Biochemist: Which surface does this nanobody cover on its target, an AMP-dependent synthetase/ligase domain-containing protein from Verrucomicrobiota?

The target sequence is: MFHRLGDTGYLDADGRLWFCGRKAERVETADGPLYTEQVEPIFNTHADVRRCALIGLGERGRQRPAIVVEPTSWDFVTSSADCRRFARELREIAKRFPHTSGIMLFYFREKFPVDVRHNAKIHRLTLTRWAAEGATGYESDPKR

The starting nanobody is: EVQLVESGGGLVQAGGSLRLSCVASGITISDNVMAWYRQPPGNERDWVATILGEVTIYADSVKGRFTVSRDNAKNTLYLQMNSLEPEDTATYYCWDADTRIWGQGTLVTVSS

Structural biologist: It covers a helical stretch around target Glu37, Gln38, Pro41 and Ile42, plus Lys95 and Arg96 at a helix end and the following loop, Phe97, Pro98 and His99. The binder uses both its framework and its CDR loops. Numbering is sequential along each chain, not an antibody scheme. All structures and outcomes here are computed, not measured.

Biochemist: Is binding stronger or weaker with A97G?

Structural biologist: Much weaker, by prediction. Binder Ala97, in CDR3, rests against target Arg96, and with glycine the complex cannot be placed reliably. Losing the methyl group may remove packing and loosen the loop. The starting design remains our reference, the best so far, on which each change is made.

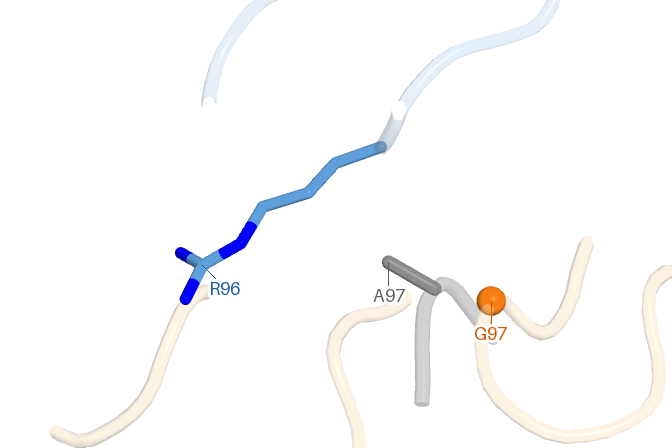
A97G beside target Arg96, with the old side chain gray, the new one orange and target residues blue. The close-ups each come from a single predicted structure, whose polar contacts are dashed; the text counts only contacts that most of the models share.

Biochemist: Does D98T reduce affinity?

Structural biologist: Yes, predicted affinity decreases. Binder Asp98, in CDR3, forms a salt bridge with target Arg96, whereas neutral threonine finds no lasting partner. Binder Val33 also leaves that arginine, and new contacts elsewhere apparently don't compensate.

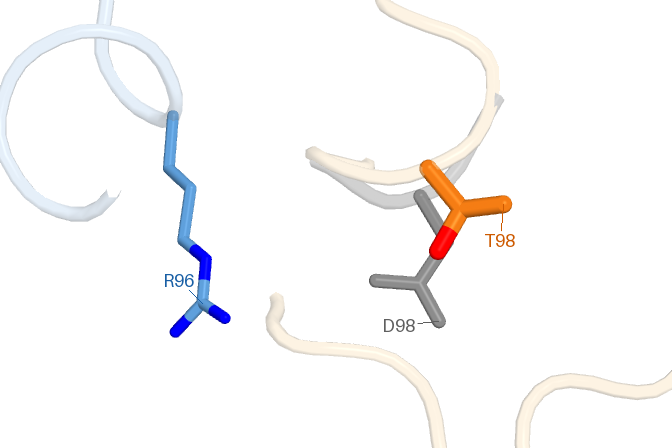
D98T with target Arg96.

Biochemist: If the binder carries A59L, does binding get stronger?

Structural biologist: Yes, it is predicted to strengthen. Binder Ala59, in CDR2, only grazes target Glu37; leucine reaches far enough to pack against it, plausibly along its nonpolar carbons. Binder Ile57 also gains target Thr45, while binder Asp60 stops packing against Glu37. This variant becomes the reference.

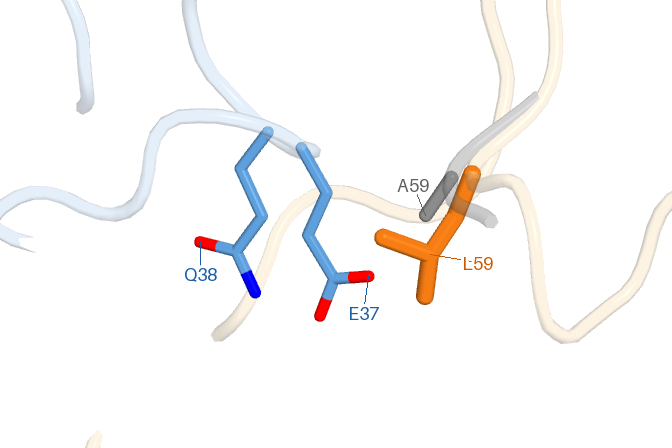
A59L with target Glu37 and Gln38.

Biochemist: Does A97G impair binding in this new reference?

Structural biologist: Yes, modelled binding is impaired. Glycine hardly reaches target Arg96, where alanine packs, again suggesting that the methyl group is useful.

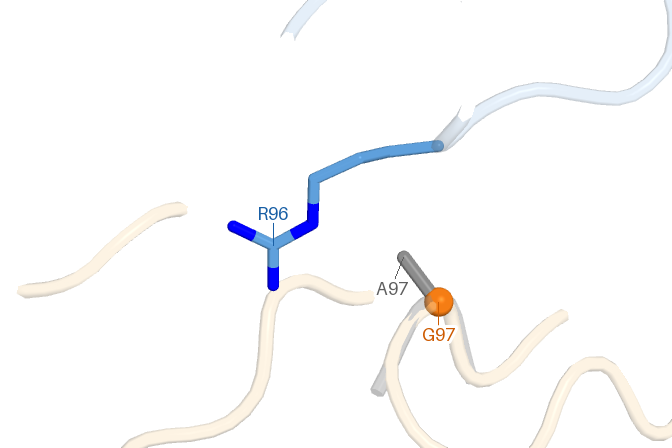
A97G with target Arg96.

Biochemist: Stronger or weaker for L59P?

Structural biologist: Neither; the prediction is about equal. Proline's ring still lies against target Glu37, so either nonpolar side chain seems to serve. The backbones of binder Asp60 and Ser61 gain hydrogen bonds to that glutamate, and binder Trp47's backbone gains one to target Gln38, which loses binder Asp46. Leucine stays.

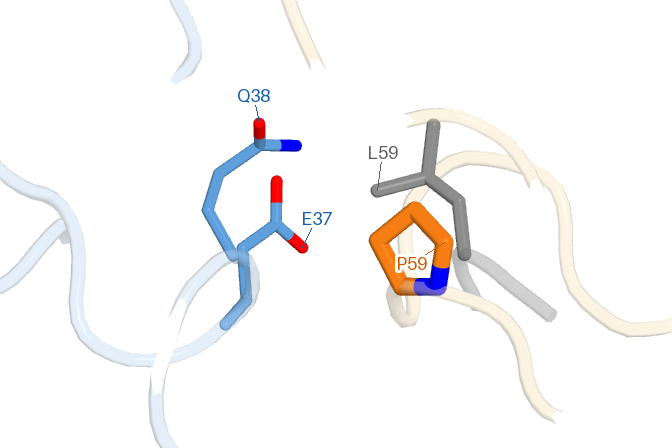
L59P with target Glu37 and Gln38.

Biochemist: Does A35L lower affinity?

Structural biologist: Yes, computed affinity falls sharply. Binder Ala35, in CDR1, sits against target Phe97, and the leucine variant has no dependable binding arrangement. I infer that there is little room beside that ring.

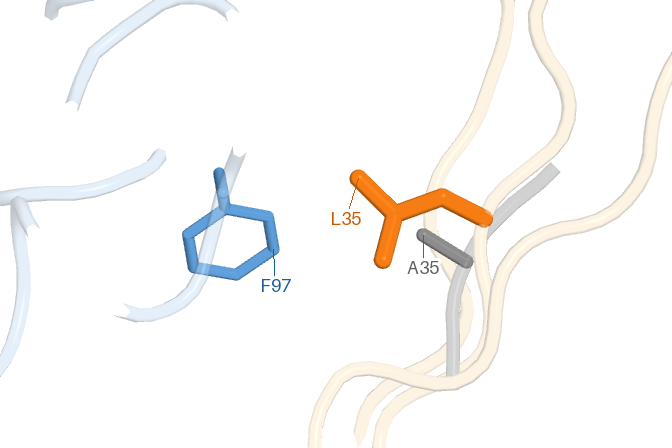
A35L with target Phe97.

Biochemist: Would D98E strengthen binding?

Structural biologist: No, expected binding stays about the same. Glutamate loses the salt bridge to target Arg96 and has no stable contact. Since threonine fares worse, negative charge near the arginine may matter more than a fixed pairing. The reference keeps aspartate.

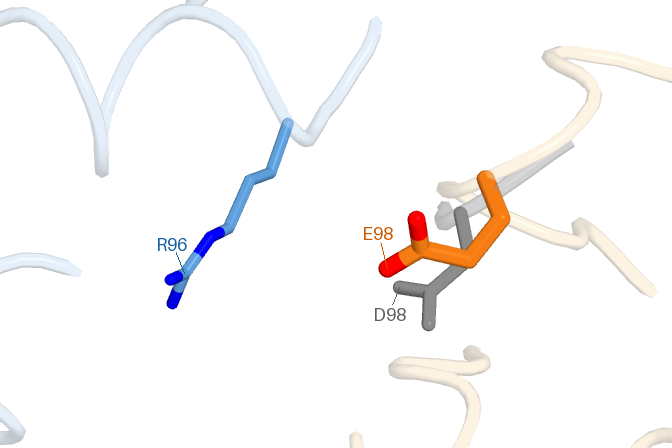
D98E with target Arg96.

Biochemist: Does W95F impair binding?

Structural biologist: Yes, severely, in the prediction. Binder Trp95, in CDR3, packs against target Pro98 and hydrogen-bonds to the backbone of target Arg96. Phenylalanine keeps the packing but lacks the ring NH for that bond. The binder shifts, and its Ala35 loses target Phe97, so tryptophan probably helps position the whole interface.

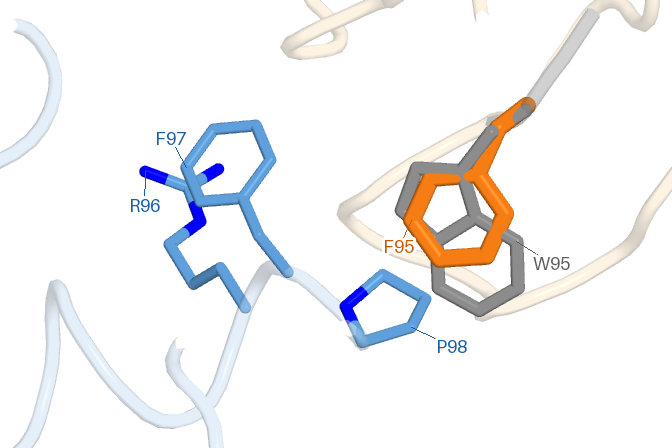
W95F with target Arg96, Phe97 and Pro98.

Biochemist: Which word fits D98Y, stronger or weaker?

Structural biologist: Weaker, by a large predicted margin. Tyrosine gives up the salt bridge to target Arg96 without settling anywhere else. Binder Ile57 loses target Pro41, while binder Glu44 meets target Pro33. Added bulk may compound the loss of charge.

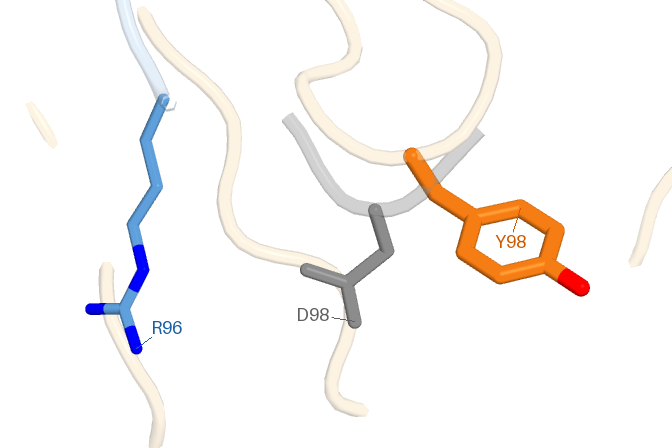
D98Y with target Arg96.

Biochemist: Does T50S reduce affinity?

Structural biologist: No, computed affinity seems steady. Serine touches target Phe97 as binder Thr50 does in CDR2, so threonine's methyl looks dispensable, although binder Ile57 slips off target Pro41. The change isn't carried forward.

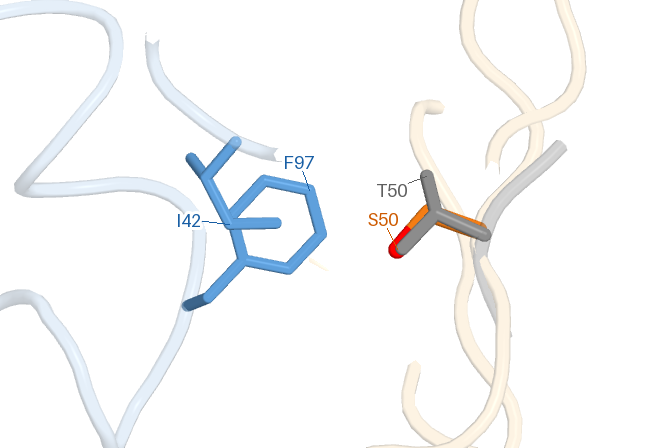
T50S with target Ile42 and Phe97.

Biochemist: With V33M, would binding get stronger?

Structural biologist: No, it is expected to weaken instead. Binder Val33, in CDR1, lies against target Arg96 and Phe97, and so does methionine. The contacts don't explain the loss, though a longer, flexible chain may be harder to accommodate.

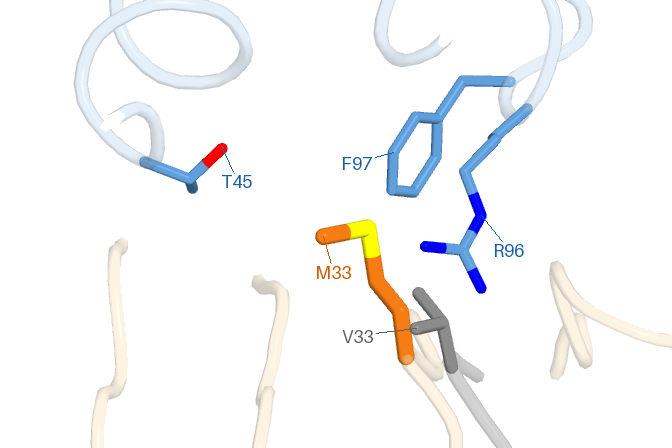
V33M with target Thr45, Arg96 and Phe97.

Biochemist: Is binding impaired by L52P?

Structural biologist: Yes, predicted binding suffers. Neither leucine nor proline at this CDR2 position touches the target consistently, so contacts offer no explanation. Proline restricts the backbone and might disturb the loop's shape.

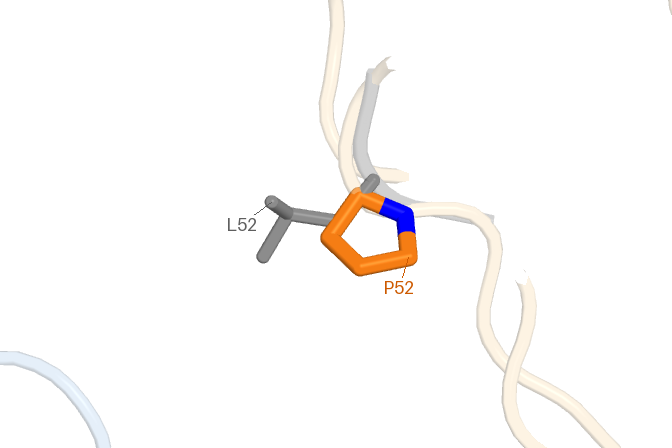
L52P, with no target residue near enough to draw.

Biochemist: Does the V33S variant bind more strongly or more weakly?

Structural biologist: Neither; it is modelled as about equal. Serine trades valine's packing against target Arg96 and Phe97 for a hydrogen bond to the arginine. Binder Trp95 picks up Phe97, and binder Leu52 reaches target Thr45. These exchanges may balance out, and valine stays.

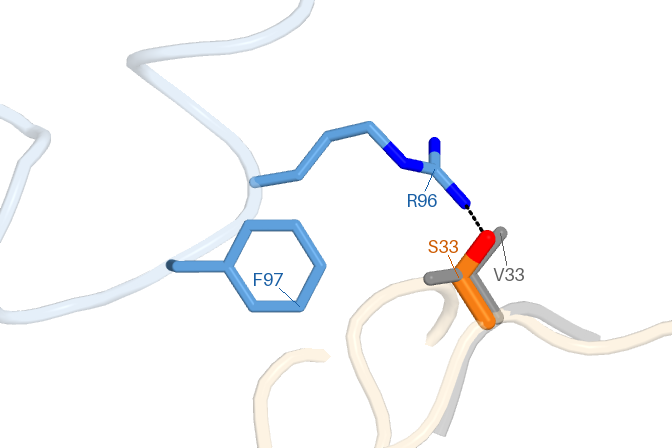
V33S with target Arg96 and Phe97.

Biochemist: Does T50L cost affinity?

Structural biologist: Yes, predicted affinity drops. Threonine packs against target Phe97, but the larger leucine merely brushes it and target Ile42. Binder Ala35, Trp47 and Ile57 lose target Phe97, Ile42 and Pro41, respectively, although Trp47 gains hydrogen bonds. With serine tolerated, this site seems to suit a small, perhaps hydroxyl-bearing residue.

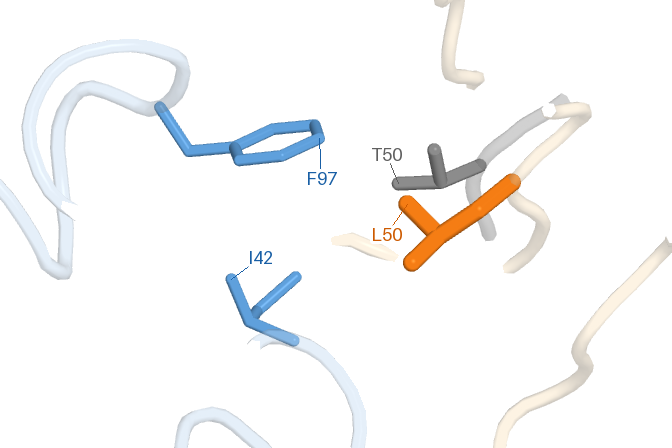
T50L with target Ile42 and Phe97.

Biochemist: Would a binder carrying D98Q hold on more tightly?

Structural biologist: No, modelled binding weakens. The salt bridge to target Arg96 goes, and nothing persistent replaces it. Glutamine is about the size of the tolerated glutamate but neutral, which strengthens the case for charge.

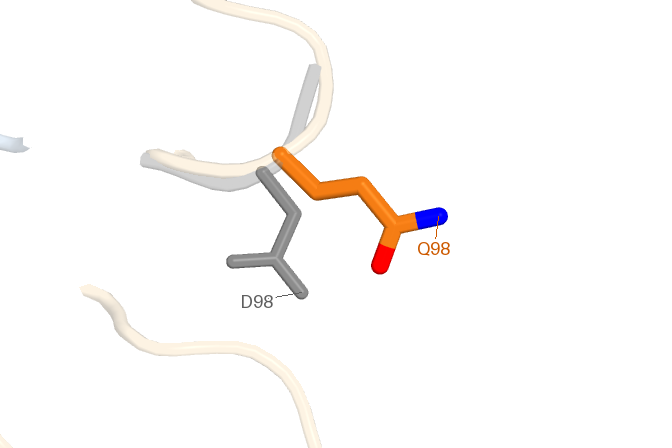
D98Q, with the old binder laid onto the new pose and no target residue near enough to draw.

Biochemist: Does I57A impair binding?

Structural biologist: No, it improves predicted binding. Binder Ile57, in CDR2, contacts target Pro41, Ile42 and Thr45. Alanine keeps only Pro41, and binder Val55 takes over at Thr45. The smaller side chain may let the loop settle more comfortably against the helix. This variant becomes the reference.

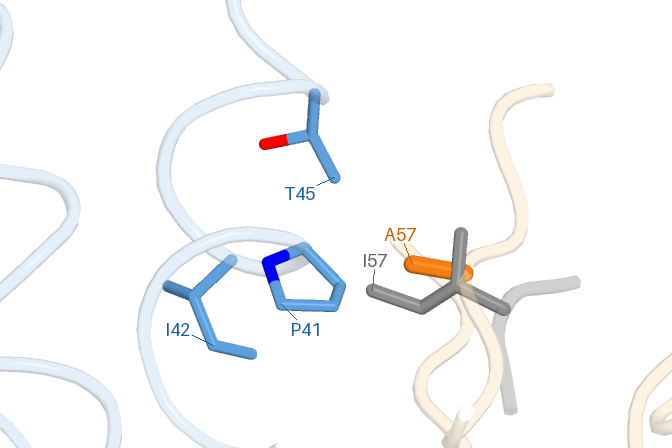
I57A with target Pro41, Ile42 and Thr45.

Biochemist: Is Y58F stronger or weaker?

Structural biologist: Neither; computed binding is about equal. Both rings at this CDR2 position only skim target Pro41, so the hydroxyl appears to add little. Tyrosine stays.

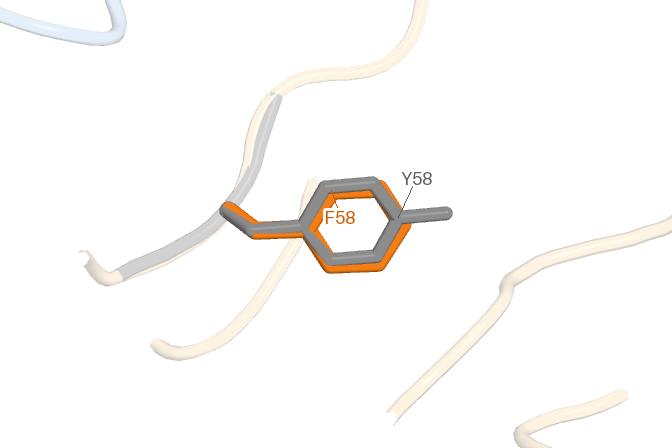
Y58F, with no target residue near enough to draw.

Biochemist: Which design is best overall?

Structural biologist: The A59L/I57A variant, which has a confidently modelled interface and is predicted to bind far better than the start.

Its sequence is: EVQLVESGGGLVQAGGSLRLSCVASGITISDNVMAWYRQPPGNERDWVATILGEVTAYLDSVKGRFTVSRDNAKNTLYLQMNSLEPEDTATYYCWDADTRIWGQGTLVTVSS

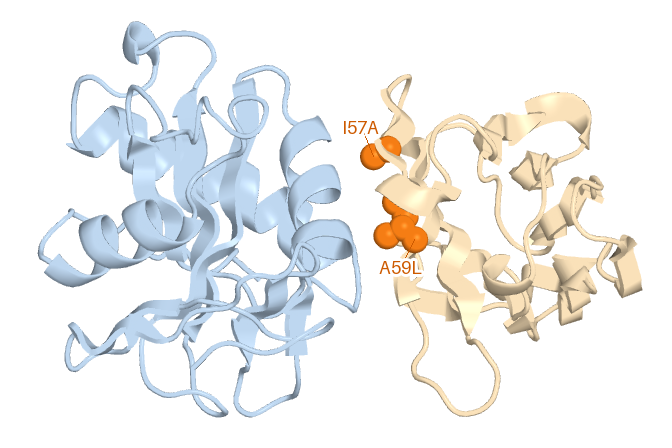
The final complex, with the target pale blue, the binder pale orange and the A59L/I57A side chains as orange spheres.

Biochemist: So what does this target want from a binder?

Structural biologist: Around target Arg96, Phe97 and Pro98, the predictions favor a binder with hydrogen-bonding Trp95, alanines at 35 and 97, an acidic residue at 98, and compact side chains at 33 and 50. Along the helix, they favor alanine at binder position 57, facing target Pro41, and leucine or proline at 59, against target Glu37. The binder's framework residues Tyr37, Asp46, Trp47 and Trp102 also line the interface, though no variant tests them.

The predictions argue against leucine at binder positions 35 and 50, methionine at 33, proline at 52, phenylalanine at 95, glycine at 97 and a neutral residue at 98. Fit and charge seem to count for more than how much of the target a side chain touches.